Researcher: The target is a Rho termination factor N-terminal domain-containing protein from Alicyclobacillus sendaiensis: MRIFARQALRFDHPQKAEAPVFVRALDFSDVPDWVAESTMFKWAEEEGTVMRVDSKADEVKAENAAADPELKALRATAKELGIPGYTKMSKEQLTQAIEAAKAS

The starting design is a minibinder of 73 residues: SRREAVEKIIEFLRKHRDSLPPEWQKIADMVIEWLKEGLMPVSILAKVLRKIVKILGLEPSYEELQKALEELQ

A model of the two together, with the target as the first chain:
């Protein structure tokens, strides 16, 4: 199972049947499937501190969330406004496109 | 300090652990271990502590824990 973590985390097996798994902040990791059943993973996934990476779209989402909170907020706004290609735009491009959409 | 804030939270968890349901006693023990290792996200810690305080009926006493959480941020 491939995941992305925003912070360094330790995952413990629910039955202690395996050694703990450690992941680095702002990085992708390949982890055993049992990690999804750990308490820390369930809590971290619920709040968005960790995510499962099943596709290229998930990979882009994880990179965006890690790189810049302002960029993440701008992309969310652009998505709501229906701006095409928002995932490929810089912060400046997003700001200009959002302003143009709101002025209409 | 950050160390003092962690110690206050651990002390709270240890003081009230035996008053929690068995499932939450295990959760409290895990949180203590994660805090000692520095691998507990502050946002998750805040949510878990609020749930524990609610279970214990200590919401008026949460202020001291909130100050400790602010020092960790």
């Amino acid at each position: 199972m491939r995941i992305f973590a925003r912070q360094a985390l330790r995952f413990d097996h629910p039955q202690k049947a395996e050694a703990p798994v450690f992941v680095r902040a702002l990085d992708f990791s390949d982890v055993p499937d049992w990690v999804a059943e750990s308490t820390m993973f369930k809590w971290a996934e619920e709040e968005g501190t960790v995510m499962r990476v099943d596709s290229k779209a998930d990979e882009v989402k994880a990179e965006n969330a890690a790189a810049d909170p302002e960029l993440k907020a701008l992309r969310a706004t652009a998505k709501e406004l229906g701006i095409p290609g928002y995932t490929k735009m810089s912060k400046e491009q997003l700001t200009q496109a959002i302003e143009a959409a709101k002025a209409s | 300090s950050r160390r003092e804030a962690v110690e206050k939270i651990i002390e709270f968890l240890r003081k009230h652990r035996d008053s929690l349901p068995p499932e939450w006693q295990k959760i409290a023990d895990m949180v203590i271990e994660w805090l000692k290792e520095g691998l507990m996200p502050v946002s998750i810690l805040a949510k878990v502590l609020r749930k524990i305080v609610k279970i214990l009926g200590l919401e008026p006493s949460y202020e001291e824990l909130q100050k400790a959480l602010e020092e960790l941020q």

How does it sit?

Modeller: All the structures and outcomes here come from computation, not from experimental measurement. The binder uses its second and third helices and the loop between them. Its Trp34 lies against target Thr39, Met40 and Trp43 and hydrogen bonds to Asp12. Binder Ile27, Ile44 and Val48 also gather around target Trp43, with Ile44 reaching Ala44 and Glu47, while binder Met30 rests on Thr39.

In the loop, Leu39 covers target Ala8, Arg10 and Phe22, and Pro41 meets target Gln7, Leu9 and Met40. Binder Glu37 forms a salt bridge with target Arg10, and binder Ser43 hydrogen bonds to target Glu47.

Researcher: What happens when the binder takes Lys26 to Tyr and Met30 to Leu?

Modeller: The modelled interface improves, making this mutant the incumbent, the design that further changes build on. In the second helix, Lys26 had no stable contact, whereas tyrosine grazes target His13, Pro14, Lys16 and Thr39. Leu30 lies against target Asp12, where methionine met Thr39. Either change could be responsible.

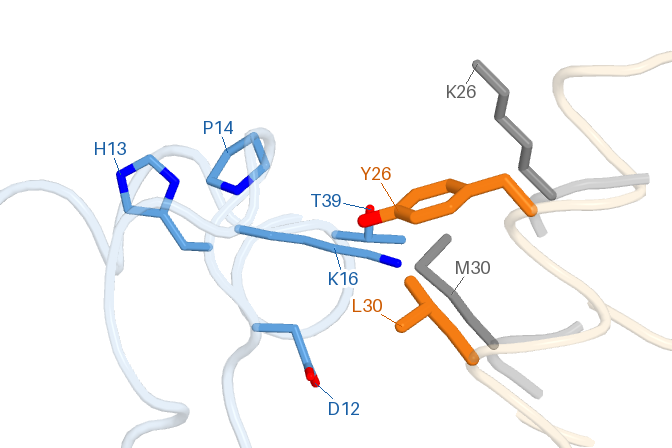
Met30 to Leu and Lys26 to Tyr, with old side chains gray, new ones orange, and target Asp12, His13, Pro14, Lys16 and Thr39 blue. Here and below, any dashes link polar atoms that lie close in one sampled model; the description keeps to bonds found in a majority of the models.

Researcher: And Met40 to Ile, in the binder's loop?

Modeller: This improves the modelled interface and is kept. The methionine only brushed the target's own Met40, while isoleucine settles against it. A branched, less flexible side chain probably makes a steadier hydrophobic contact.

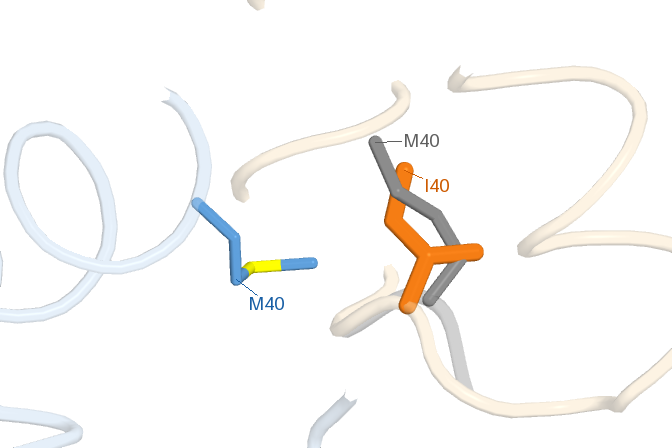
Binder Met40 to Ile beside target Met40.

Researcher: What about Leu30 to Gln, Glu37 to Ile, Ser43 to Asn and Ile44 to Val?

Modeller: The modelled interface deteriorates sharply, and the mutant cannot be placed reliably. Isoleucine cannot keep the salt bridge to target Arg10, and valine offers target Trp43 less surface, but the four effects cannot be separated.

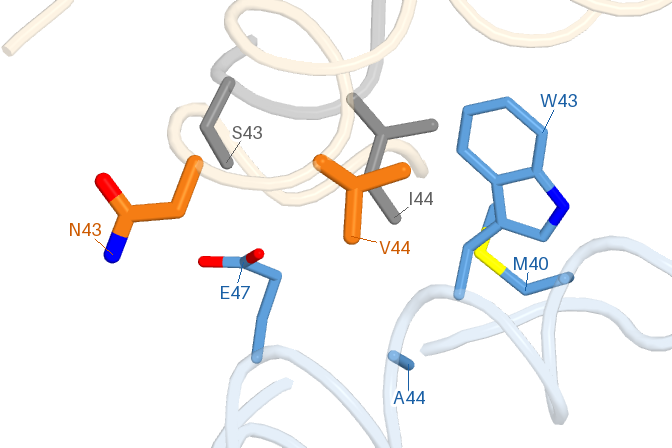
Ile44 to Val and Ser43 to Asn near target Met40, Trp43, Ala44 and Glu47.

Researcher: How does Glu37 to His fare alone?

Modeller: The modelled interface deteriorates, so the incumbent stays. Glutamate lay along target Arg10 and paired with its charge, while the mostly neutral histidine hardly reaches it. Losing that pairing without a replacement is the likely cost.

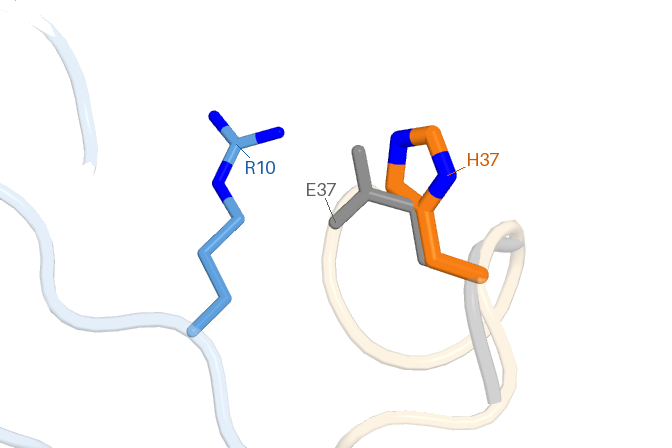
Glu37 to His beside target Arg10, with the old binder laid onto the new pose.

Researcher: Take Tyr26 to Leu, Glu33 to Leu, Glu37 to Gln and Val48 to Leu.

Modeller: Together they make the modelled interface deteriorate badly, leaving its arrangement uncertain. Both binder glutamates near target Arg10 disappear, which may matter, though the side chain at binder position 48, against target Trp43, also grows.

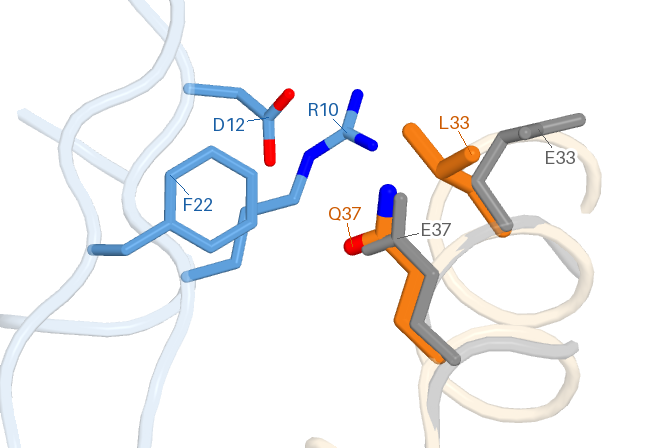
Glu37 to Gln and Glu33 to Leu laid onto the earlier design's pose, with target Arg10, Asp12 and Phe22.

Researcher: What of Glu33 to Val, Ile44 to Pro and Lys47 to Arg?

Modeller: There is a large deterioration, with no dependable model of the complex. Proline is a plausible culprit, since it tends to disrupt helices and replaces a third-helix side chain that met target Trp43, Ala44 and Glu47, but it is not isolated here.

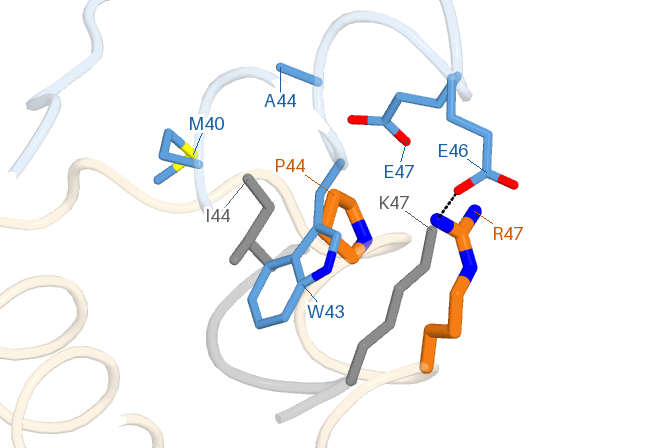
Ile44 to Pro and Lys47 to Arg with target Met40, Trp43, Ala44, Glu46 and Glu47.

Researcher: And Lys47 to Ala by itself?

Modeller: The modelled interface deteriorates. The lysine made only glancing contact with target Glu47, and alanine loses even that. Binder Glu37 gains a contact with target Phe22, but this does not compensate. Attraction between opposite charges may count even without close packing.

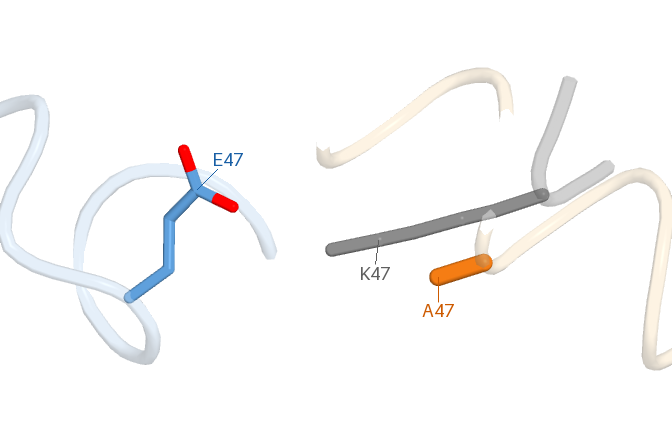
Binder Lys47 to Ala beside target Glu47.

Researcher: What do Tyr26 to Trp, Pro41 to Ser and Ser43 to Ala give?

Modeller: A steep deterioration of the modelled interface, and no trustworthy placement. Alanine lacks the hydroxyl that bonded to target Glu47, and serine gives up the proline ring that fitted against target Gln7, Leu9 and Met40. Either loss could contribute, as could the larger tryptophan.

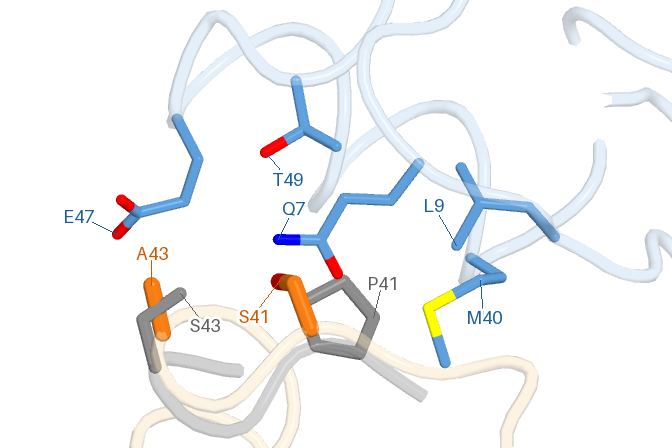
Pro41 to Ser and Ser43 to Ala among target Gln7, Leu9, Met40, Glu47 and Thr49.

Researcher: Consider Glu33 to Gln, Glu37 to Asp, Pro41 to Gly and Ile44 to Val.

Modeller: The modelled interface deteriorates greatly, and the new contacts cannot be read with confidence. Three contacting side chains shrink at once. Aspartate may fall short of target Arg10, glycine may loosen the loop, and valine may cover less of target Trp43.

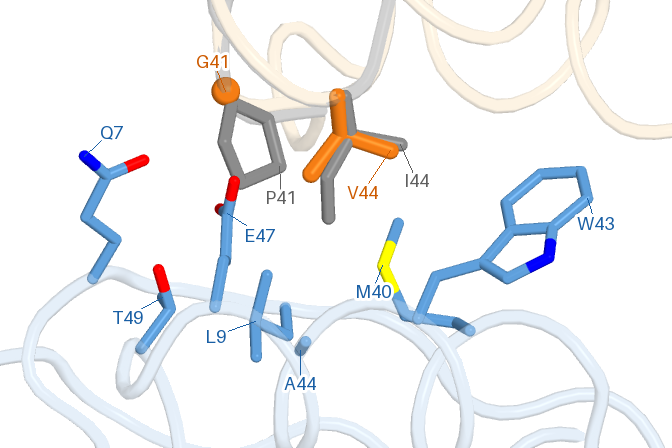
Ile44 to Val and Pro41 to Gly laid onto the earlier design's pose, near target Gln7, Leu9, Met40 and Trp43.

Researcher: How about Asp18 to Asn and Leu72 to Met?

Modeller: The modelled interface is essentially unchanged, and the incumbent stands. These positions, in the binder's first and fourth helices, have no lasting contact with the target before or after.

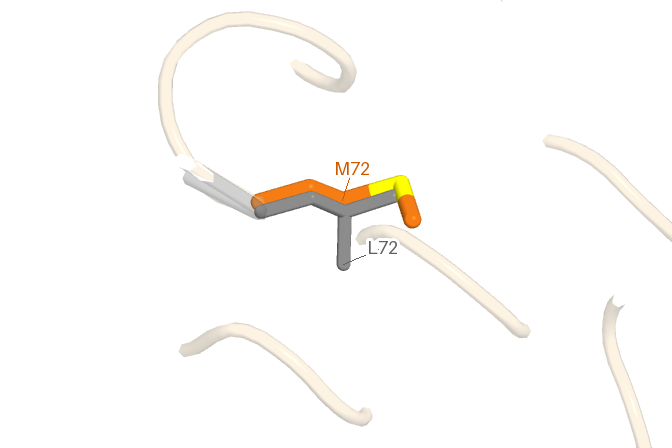
Leu72 to Met, with no target residue close enough to draw.

Researcher: And Trp34 to Glu with Leu39 to Tyr?

Modeller: Here the modelled interface deteriorates severely, with no clear docking position. Tryptophan spanned target Arg10, Thr39, Met40 and Trp43 and donated a hydrogen bond to Asp12. Glutamate would remove that broad surface and put a negative charge near the aspartate. Tyrosine might also crowd the loop.

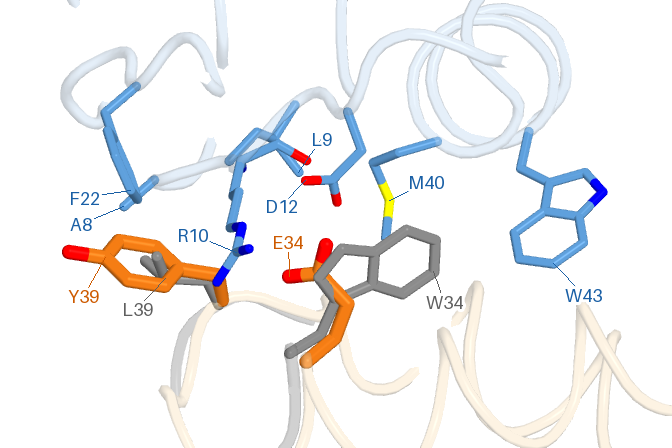
Trp34 to Glu and Leu39 to Tyr with target Arg10, Asp12, Phe22, Met40 and Trp43.

Researcher: What follows from Glu33 to Tyr and Ile40 to Val?

Modeller: The modelled interface deteriorates a great deal, and the binder's position becomes uncertain. Glu33 only skimmed target Arg10, and valine trims a single carbon from the side chain touching target Met40. The old contacts do not explain so large an effect.

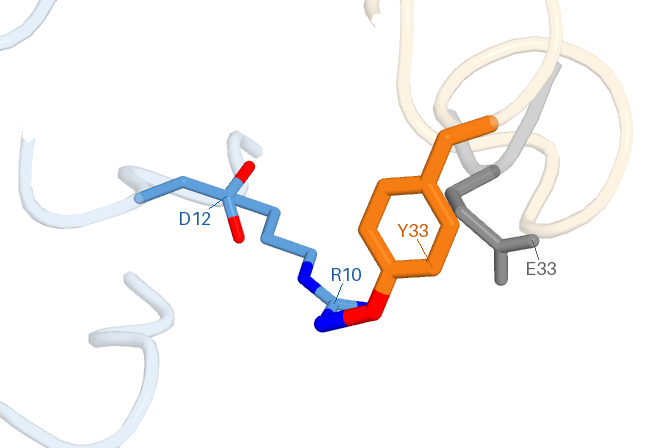
Glu33 to Tyr near target Arg10 and Asp12.

Researcher: Take Tyr26 to Phe, Leu39 to Glu and Ser43 to Arg.

Modeller: This mutant's modelled interface deteriorates heavily, without a reliable arrangement. Glutamate would bring charge to where leucine met target Ala8 and Phe22, and arginine may be too long for serine's place beside target Glu47, despite its complementary charge.

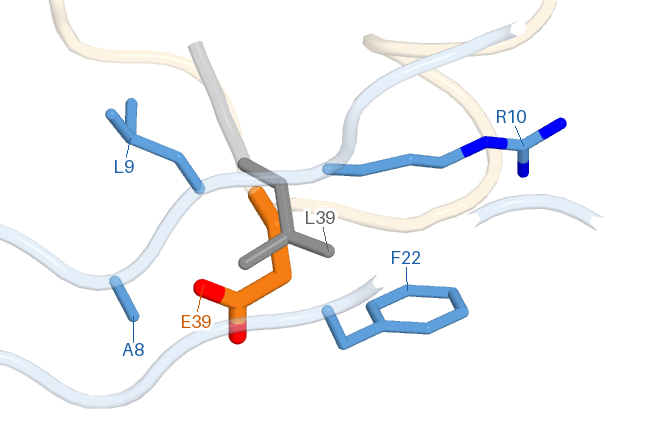
Leu39 to Glu with target Ala8, Leu9, Arg10 and Phe22.

Researcher: What about Ile27 to Thr, Glu37 to His and Leu39 to Ile?

Modeller: The modelled interface deteriorates sharply, though the contacts remain readable. Thr27 loses isoleucine's contact with target Trp43, and His37 meets target Arg10 with a hydrogen bond in place of the salt bridge. Ile39 touches target Leu9 instead of Ala8, keeping Arg10 and Phe22, and binder Leu30 gains target Thr39. The lost packing and charge pair may outweigh these gains.

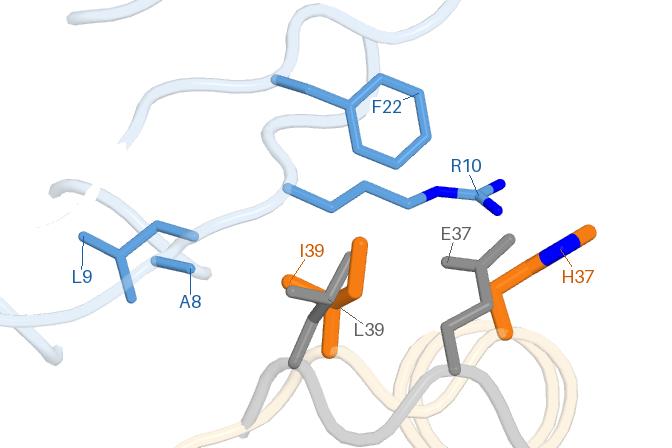
Leu39 to Ile and Glu37 to His with target Ala8, Leu9, Arg10 and Phe22.

Researcher: And Asp18 to Asn, Glu37 to His and Leu39 to Ala?

Modeller: The modelled interface improves, and all three changes enter the incumbent. His37 hydrogen bonds to target Arg10 and lies against Phe22, Ala39 nestles against target Leu9 and Arg10, and binder Glu33 now forms the salt bridge to Arg10. Asn18 has no steady contact. Histidine alone was unfavorable, so perhaps the small alanine lets this cluster rearrange while Glu33 supplies the missing charge.

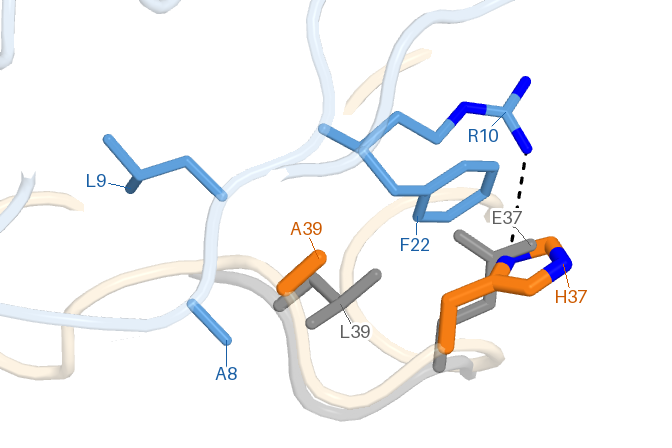
Leu39 to Ala and Glu37 to His with target Ala8, Leu9, Arg10 and Phe22.

Researcher: What do Gly38 to Asp, Tyr62 to Phe, Glu63 to Arg and Glu70 to Arg do?

Modeller: They improve the modelled interface and are carried forward. Loop position 38 just brushes target Ala8 either way, and the other three, in the fourth helix, have no steady target contact. The contacts leave this gain unexplained.

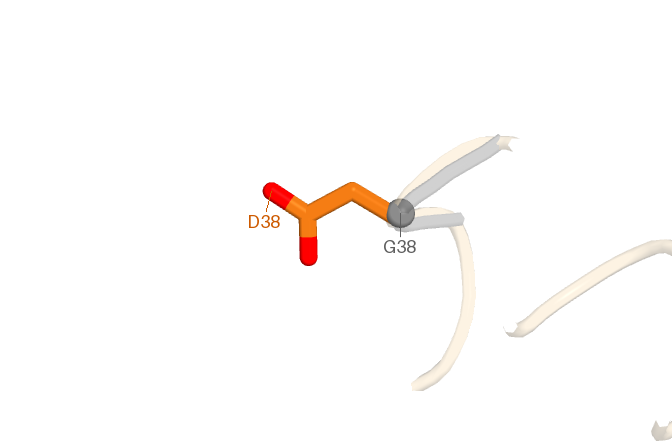
Gly38 to Asp, with no target residue close enough to draw.

Researcher: Consider Tyr26 to Ala, Ile27 to Pro, Ala39 to Leu and Ile44 to Leu.

Modeller: Against the new incumbent, the modelled interface deteriorates greatly, and no placement is convincing. Two isoleucines touching target Trp43 change together, proline may distort the second helix, and leucine at binder position 39 may undo the arrangement around target Arg10.

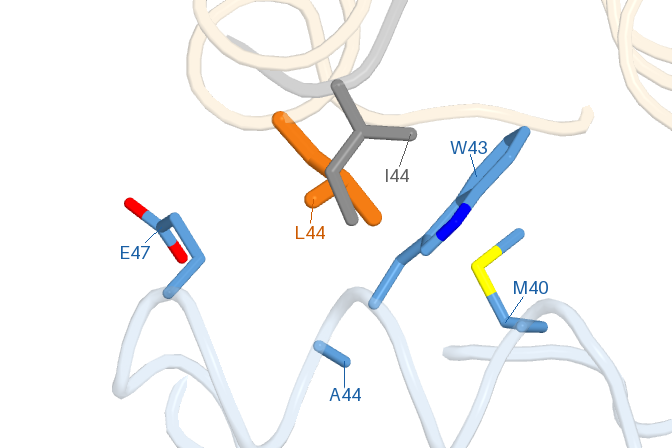
Ile44 to Leu with target Met40, Trp43, Ala44 and Glu47.

Researcher: How do Tyr26 to Ile and Trp34 to Ile fare?

Modeller: A large deterioration follows, with the modelled complex poorly defined. Isoleucine is hydrophobic, but its side chain cannot reproduce tryptophan's hydrogen bonds to target Asp12 and the Arg10 backbone, or its flat surface. That seems likelier to matter than tyrosine's light contacts, though both change together.

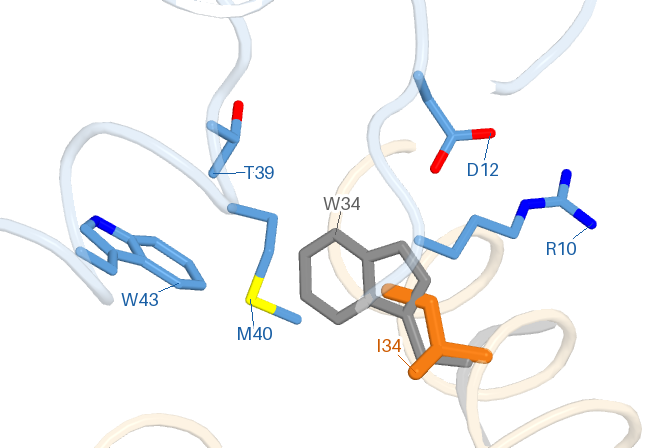
Trp34 to Ile laid onto the earlier design's pose, with target Arg10, Asp12, Thr39, Met40 and Trp43.

Researcher: And Tyr26 to Ile, Glu33 to Trp and Ile40 to Leu?

Modeller: The modelled interface deteriorates steeply, and the binder has no dependable position. Tryptophan cannot keep Glu33's salt bridge to target Arg10, leucine reshapes the side chain meeting target Met40, and the ring near target His13 and Pro14 is gone. Any of these may contribute.

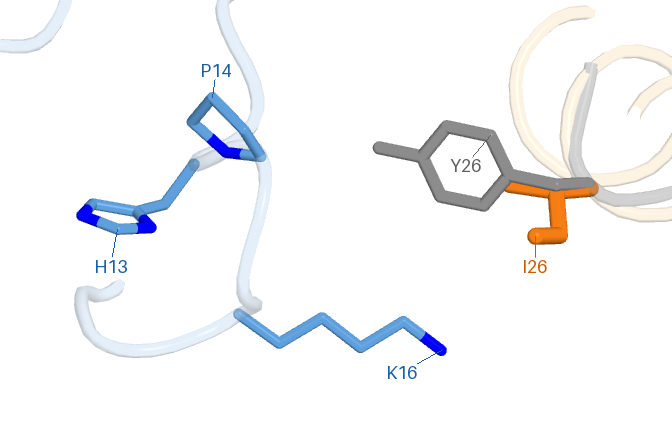
Tyr26 to Ile laid onto the earlier design's pose, with target His13, Pro14 and Lys16.

Researcher: Which design is best overall?

Modeller: The incumbent carrying Asn18, Tyr26, Leu30, His37, Asp38, Ala39, Ile40, Phe62, Arg63 and Arg70: SRREAVEKIIEFLRKHRNSLPPEWQYIADLVIEWLKHDAIPVSILAKVLRKIVKILGLEPSFRELQKALRELQ

Its interface is confidently predicted and greatly improved over the start, and its Lys47 now forms a salt bridge with target Glu47.

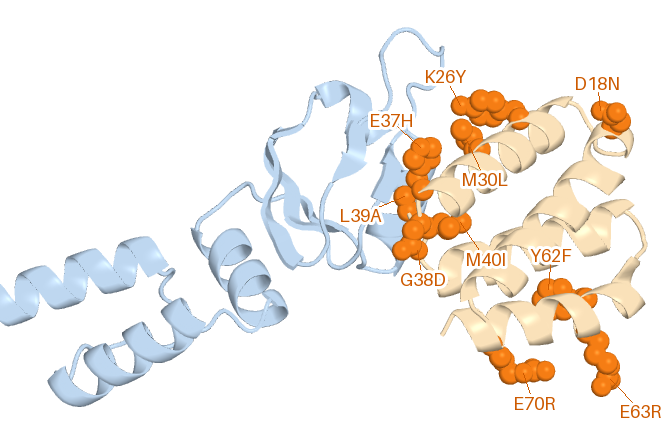
The whole final complex, with the target pale blue, the binder pale orange, and side chains that differ from the start as orange spheres.

Researcher: So what does this target want from a binder?

Modeller: The predictions favor a hydrophobic center with polar partners around it. Binder Trp34 supplies both a broad ring and hydrogen bonds. Branched aliphatic side chains at binder positions 27, 44 and 48 surround target Trp43, while Ile40 and Pro41 cover target Met40. Tyr26 and Leu30 are favored as a pair.

Target Arg10 appears to want an acidic partner, either binder Glu37 or, in the better designs, Glu33 alongside His37 and a small Ala39. Target Glu47 is served by binder Ser43 and a positive Lys47.

The predictions argue against leaving those target charges unpaired, putting proline in the contacting helices, replacing Trp34 or Pro41, or shrinking the side chains around target Trp43. Most of these warnings come from combined changes, so they are less certain than the evidence for Ile40 and Lys47.